Engineer: The target is a MORN repeat variant from Streptomyces: MDQRIDIDDPNVTMDDGEHLYYQGIPFTGEAVEYQRGALVSLITYKEGVEDGPVREWYTDGTLRSDGVMRDGFPAGEFQRWHPNGRLAARTIMSDNGLRQLAQFEWDEQGSLTKEWHAERD

The starting nanobody is: EVQLVESGGGLVQPGGSLTLSCAASGFTFSDSGMAWYRQAPGKKRELVAGIYHRGSAKYMDSVKGRFTISRDNAKNSVYLQMNSLRAEDTAVYYCAASDEKHWFGLDYWGQGTLVTVSS

Backbone model:
Amino acid sequence: MDQRIDIDDPNVTMDDGEHLYYQGIPFTGEAVEYQRGALVSLITYKEGVEDGPVREWYTDGTLRSDGVMRDGFPAGEFQRWHPNGRLAARTIMSDNGLRQLAQFEWDEQGSLTKEWHAERD
Amino acid sequence: EVQLVESGGGLVQPGGSLTLSCAASGFTFSDSGMAWYRQAPGKKRELVAGIYHRGSAKYMDSVKGRFTISRDNAKNSVYLQMNSLRAEDTAVYYCAASDEKHWFGLDYWGQGTLVTVSS
């Protein structure tokens, strides 16, 4: 059963920082964080491990970041937005999530301010 | 201006321990993910450990059980405790920070601190 729980729920625990449990059971579902009543973070878990969509919002509901976890590590591309809704960053991760392959950043006016690429193999 | 300043690197014998520190300023530390990366001579820079803004951590397999990442939001600092050091842990270690809650998508980098594990 997929469910949504608040990360601050007293029944939520974490072993050594790697597995998330709800009521003593490895959690499958969405773990969310609220700030002043607004949803600001969502992390998808499968059997206690981050796996699936990961999202953040500004407190006004504007999307702040979006990406996917697989087996506890980032998979592929993560995107981040300025509060004005314009793209702020793209982060490209290796398949295993241990290396950052590229980073692109834009200012609030849409101008590219950073382009970095890891050394090729 | 964002600053990340690493310290604690040095020369240590195999089996020894070191604690790396990273002092952060210029951003809201308690809302940011943090990570340690390392780059050995001739190798690509890669994740050692990352820590979510709320304290959950991830480690690459080769350091699990030997290294511990932690954060102190009151001191705007992140730490890497390195135990049972091996020659293959020799590298420049970099502190990195994210403009988001999780430890990836790293936007800011420190200058690095050298760790040498040698007899």

Analyst: All structures and binding outcomes here are computed predictions, not laboratory measurements.

Engineer: Numbering sequentially along each chain, binder Phe104 in CDR3 rests against target Met69, Pro74 and Phe78. Is Phe104Ile likely to reinforce the interaction?

Analyst: No, it likely undermines it severely. The complex cannot be modelled reliably, so the new contacts are unknown. This version of the loop may depend on the large ring. The starting design remains the template, our best so far.

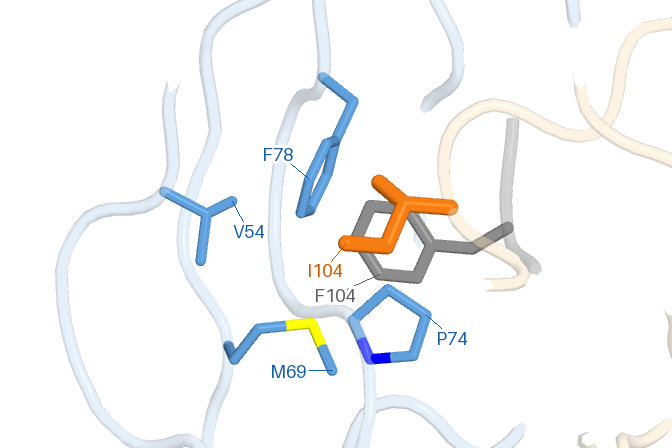
Phe104Ile, with the old side chain gray, the new one orange, and target Val54, Met69, Pro74 and Phe78 blue. Here and below, any dashes link polar atoms that lie close in one sampled model; the text follows the consensus of the predictions, so the two can differ.

Engineer: Next door, binder Trp103 lies against target Phe73 and Pro74. How would Trp103Ser change engagement?

Analyst: It greatly weakens predicted engagement, leaving the binder's placement uncertain. A small, polar serine probably cannot cover that hydrophobic loop as tryptophan does.

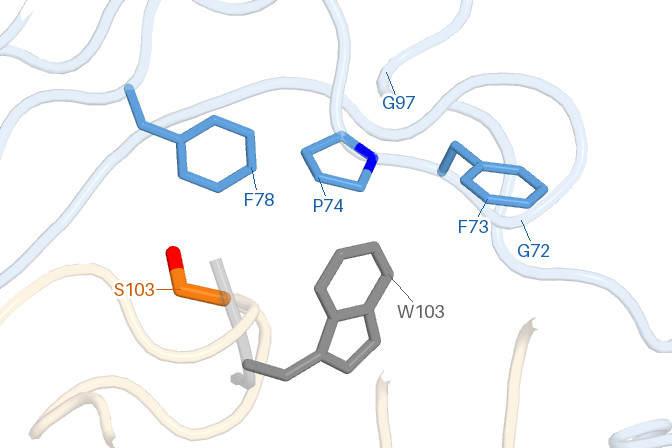
Trp103Ser near target Phe73, Pro74 and Phe78.

Engineer: Binder Leu106 in CDR3 only grazes target Gln100 and Gln103. What is your best estimate: does Leu106Ala strengthen, weaken or preserve binding?

Analyst: It strengthens it, by this estimate, and this design becomes the template. The alanine's backbone hydrogen-bonds to target Gln100. Removing a bulky, little-used side chain may let the main chain settle closer.

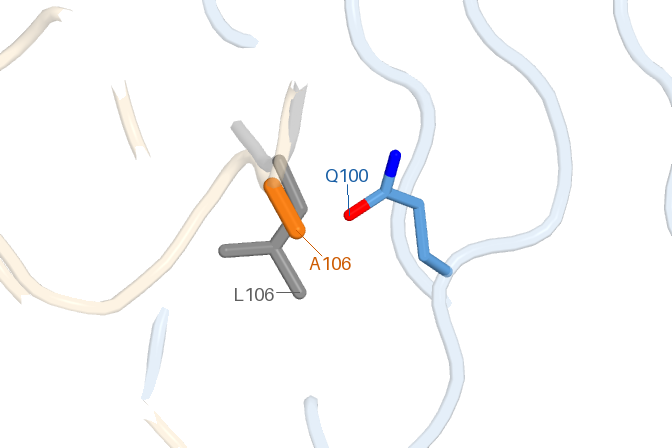
Leu106Ala beside target Gln100.

Engineer: In CDR3, binder Asp99 hydrogen-bonds through its backbone to target Arg64, while binder Phe104 covers target Met69, Pro74 and Phe78. True or false: with Asp99Glu and Phe104Arg, the design binds less well than the template.

Analyst: True, predicted binding is far worse. Binder Glu99 and Arg104 form salt bridges with target Arg80 and Glu50, respectively, but binder Tyr52 and His53 lose contacts. Placing a charge on a hydrophobic patch may be costly, though neither mutation can be blamed alone.

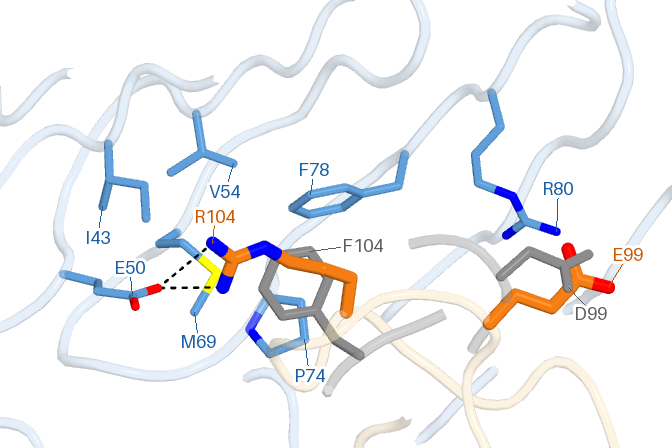
Asp99Glu and Phe104Arg with target Glu50, Met69, Phe78 and Arg80.

Engineer: Binder Lys101 in CDR3 touches target Val40 and Glu56, with a backbone hydrogen bond to the latter. Is Lys101Leu likely to reinforce the interaction?

Analyst: Yes, it is likely reinforced, and Lys101Leu joins Leu106Ala in the template. Leucine keeps those contacts, while binder Asp99 gains a salt bridge to target Arg64 and binder Glu100 loses one to target Arg80. The site seems to need lysine's hydrocarbon stem more than its charge.

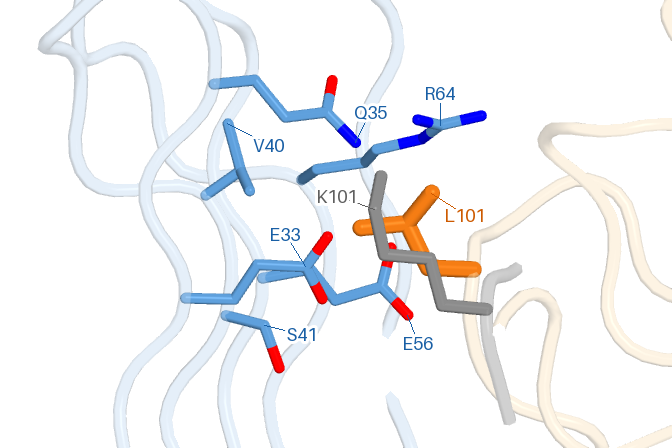
Lys101Leu among target Val40, Ser41, Glu56 and Arg64.

Engineer: Binder Ser56 in CDR2 hardly reaches target Met14. How would Ser56Met change engagement?

Analyst: It leaves predicted engagement about the same, so the template stays. The longer side chain does settle against target Met14, but that contact may be too peripheral to matter.

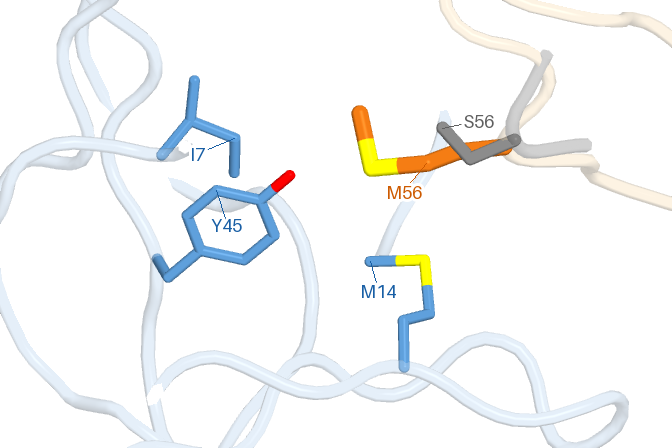
Ser56Met near target Ile7, Met14 and Tyr45.

Engineer: In the current template, binder Phe104 contacts target Val54, Met69, Pro74 and Phe78. Would you estimate that Phe104Ile strengthens, weakens or preserves binding here?

Analyst: It roughly preserves it, by this estimate, and is not carried forward. Isoleucine keeps all those partners except target Val54. The same mutation is very damaging in the starting design, so Leu106Ala and Lys101Leu, between them, appear to reduce the loop's reliance on the ring.

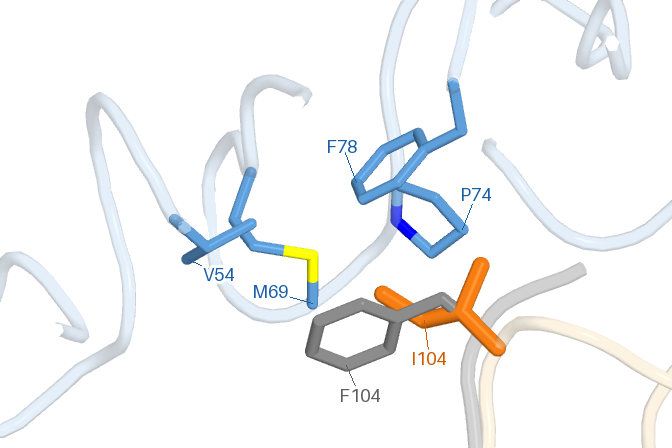
Phe104Ile with target Val54, Met69, Pro74 and Phe78.

Engineer: Binder Phe104 covers that same patch, and its neighbor Gly105 just brushes target Thr91 and Gln100. True or false: with Phe104Ala and Gly105Gln, binding falls below the template's.

Analyst: False; it is predicted to bind better, and both mutations enter the template. Alanine still touches target Pro74 and Phe78, while glutamine lies against target Phe78 and Thr91 and hydrogen-bonds to the threonine. Glutamine may compensate for the lost ring, but the mutations' separate contributions are unknown.

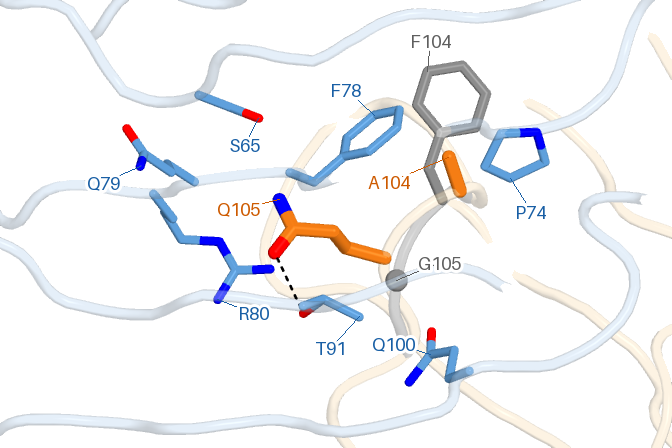
Phe104Ala and Gly105Gln with target Pro74, Phe78, Thr91 and Gln100.

Engineer: Binder Tyr52 in CDR2 hydrogen-bonds to target Glu33 and Ser41 and leans on target Ile43. Is Tyr52Glu likely to reinforce the interaction?

Analyst: No, it is likely left much as is, and the template keeps tyrosine. Glutamate makes no lasting contact with the target. The contacts do not explain why that loss costs so little.

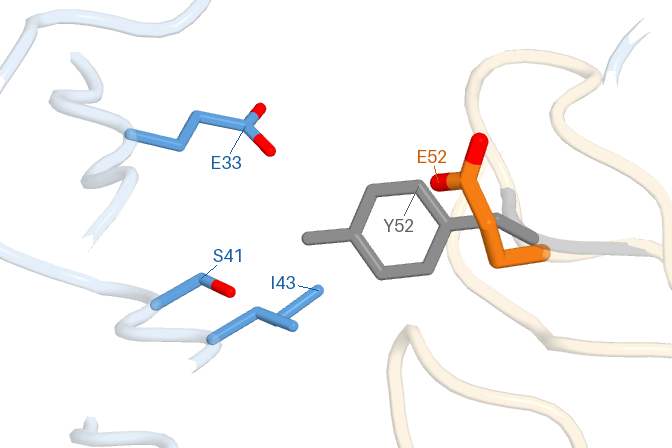
Tyr52Glu near target Glu33, Ser41 and Ile43.

Engineer: Binder Lys58 in CDR2 rests on target Gly72 and Phe73, and the backbone of binder Ala106 hydrogen-bonds to target Gln100 and Gln103. How would Lys58Arg with Ala106Ile change engagement?

Analyst: Predicted engagement is essentially unchanged, so neither is kept. Arginine adds a salt bridge to target Glu50 and a hydrogen bond to target Glu18's backbone. Isoleucine retains the backbone bonds and presses against target Gln100, so bulk alone may not explain leucine's poorer showing here. Losses elsewhere, including binder Asp99's bridge to target Arg64, may offset the gains.

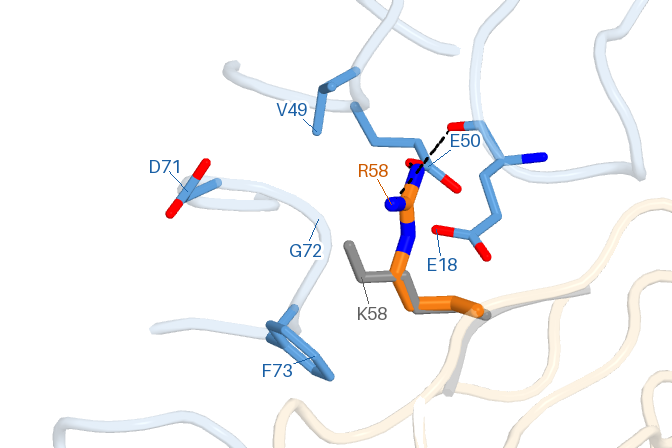
Lys58Arg among target Glu18, Glu50, Gly72 and Phe73.

Engineer: Binder Asp107 in CDR3 forms a salt bridge with target Arg80 and a hydrogen bond with target Gln103, but sits near the like-charged target Glu105. By your best estimate, does Asp107Trp strengthen, weaken or preserve binding?

Analyst: It weakens it sharply, by this estimate. No dependable bound arrangement emerges. Tryptophan removes the charge pairing and adds considerable bulk, which probably outweighs any relief from repulsion.

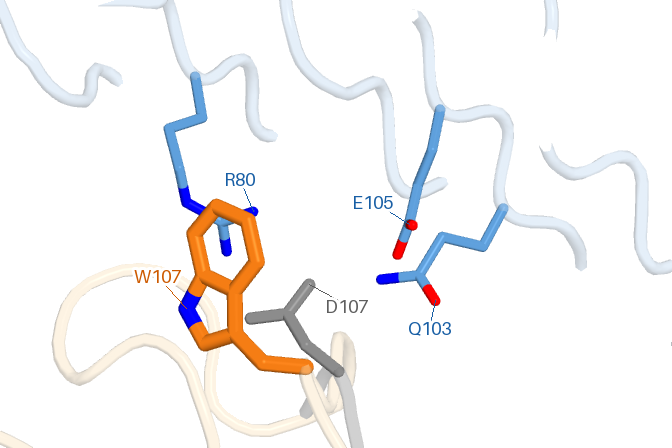
Asp107Trp laid onto the template's pose, with target Arg80, Gln103 and Glu105.

Engineer: Binder Ala104 touches target Pro74 and Phe78. True or false: with Ala104Gly, the design no longer binds as well as the template.

Analyst: True, it is predicted to bind less well, so alanine stays. Glycine only skims target Pro74, Met93 and Gln100. The methyl group probably supplies useful hydrophobic contact, and glycine may also loosen the loop.

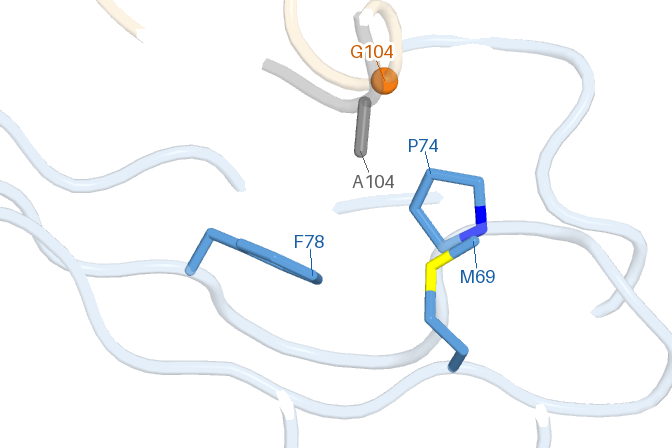
Ala104Gly beside target Met69, Pro74 and Phe78.

Engineer: Binder Glu100 in CDR3 pairs with target Arg80 and hydrogen-bonds to target Ser65, while lying against the similarly negative target Glu56. Is Glu100Thr likely to reinforce the interaction?

Analyst: No, it likely stays about level, and the template stands. Threonine simply rests against target Arg80. Shedding the repulsion may balance losing the salt bridge and hydrogen bond.

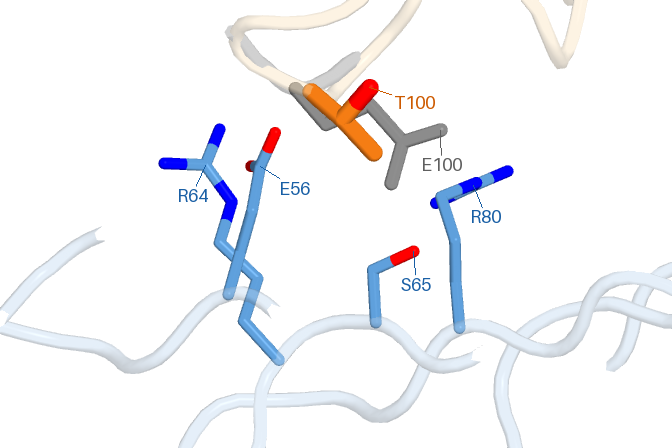
Glu100Thr among target Glu56, Arg64, Ser65 and Arg80.

Engineer: Binder Tyr59 in CDR2 lies against target Glu18. How would Tyr59Phe change engagement?

Analyst: Modelled engagement is about the same, so the mutation is not adopted. Phenylalanine keeps the contact, and its backbone hydrogen-bonds to that glutamate. The tyrosine hydroxyl appears dispensable.

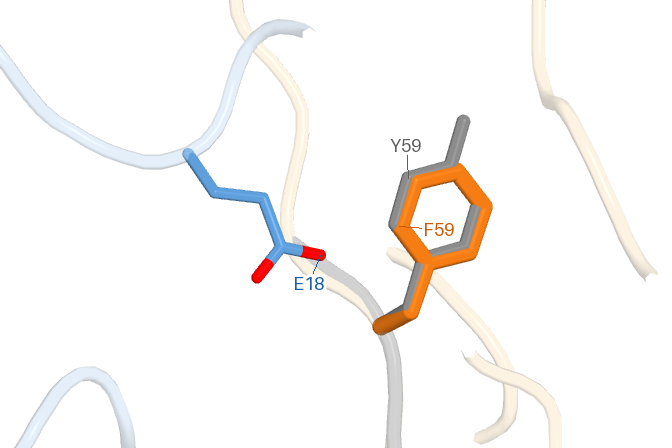
Tyr59Phe beside target Glu18.

Engineer: Binder Arg54 in CDR2 touches target Ile7 and forms salt bridges with target Asp8 and Glu33. Do you expect Arg54Lys to strengthen, weaken or preserve binding?

Analyst: It is expected to roughly preserve it, and the template keeps arginine. Lysine loses target Ile7 but maintains the salt bridges, suggesting that either positive side chain suits this acidic spot.

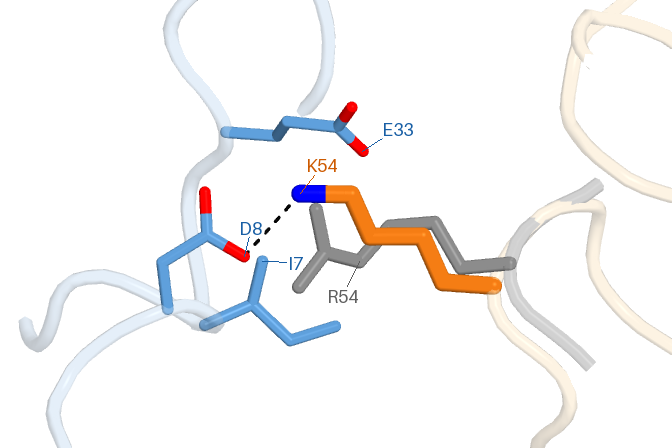
Arg54Lys with target Ile7, Asp8 and Glu33.

Engineer: Binder Tyr59 still rests on target Glu18. True or false: with Tyr59Arg, the design binds less well than the template.

Analyst: False; it is predicted to bind about as well, and the template is unchanged. Arginine forms salt bridges with target Asp16 and Glu18, while binder His53 and Arg54 lose some packing. The new charge pairs may barely repay the cost of displacing water.

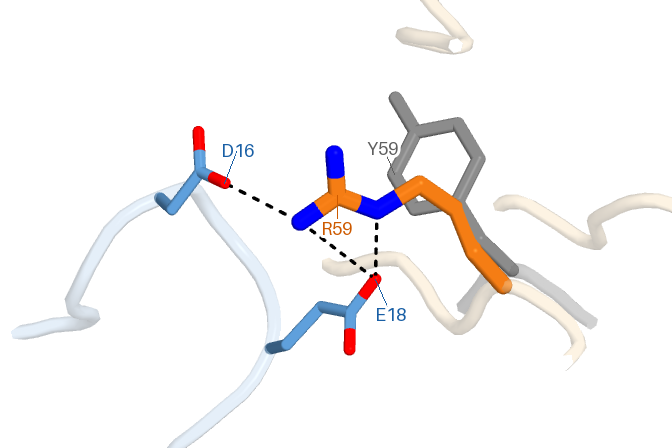
Tyr59Arg with target Asp16 and Glu18.

Engineer: Which design ranks highest overall?

Analyst: The one carrying Lys101Leu, Phe104Ala, Gly105Gln and Leu106Ala, all in CDR3. It is predicted to bind far better than the start, with a confidently modelled interface: EVQLVESGGGLVQPGGSLTLSCAASGFTFSDSGMAWYRQAPGKKRELVAGIYHRGSAKYMDSVKGRFTISRDNAKNSVYLQMNSLRAEDTAVYYCAASDELHWAQADYWGQGTLVTVSS

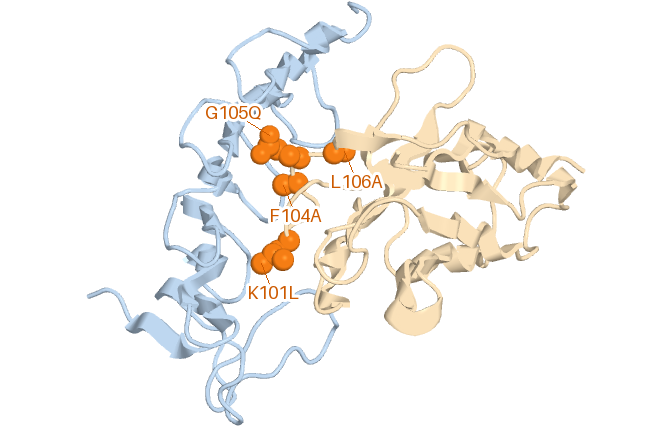
The whole final complex, with the target pale blue, the binder pale orange and the side chains that differ from the start as orange spheres.

Engineer: What does this target want from a binder?

Analyst: The predictions favor a CDR3 that covers the hydrophobic patch around target Met69, Pro74 and Phe78 and makes polar contacts around it. On the binder, that means tryptophan at 103, a nonpolar side chain at 104, best as alanine paired with glutamine at 105, and leucine at 101. Position 106 favors a residue that lets its backbone reach target Gln100, and 107 favors aspartate facing target Arg80.

Binder CDR2 is more tolerant: either arginine or lysine at 54 meets the target's acidic residues, and extra contacts at 56 or 59 bring no clear predicted gain. Binder framework residues Lys44, Glu46, Leu47, Met60 and Lys64 also contact the target, though no mutation tests them.

The predictions argue against serine at binder position 103, glycine at 104, tryptophan at 107, and arginine at 104 combined with glutamate at 99. They support giving up the binder's Phe104 ring only when the surrounding loop has changed too.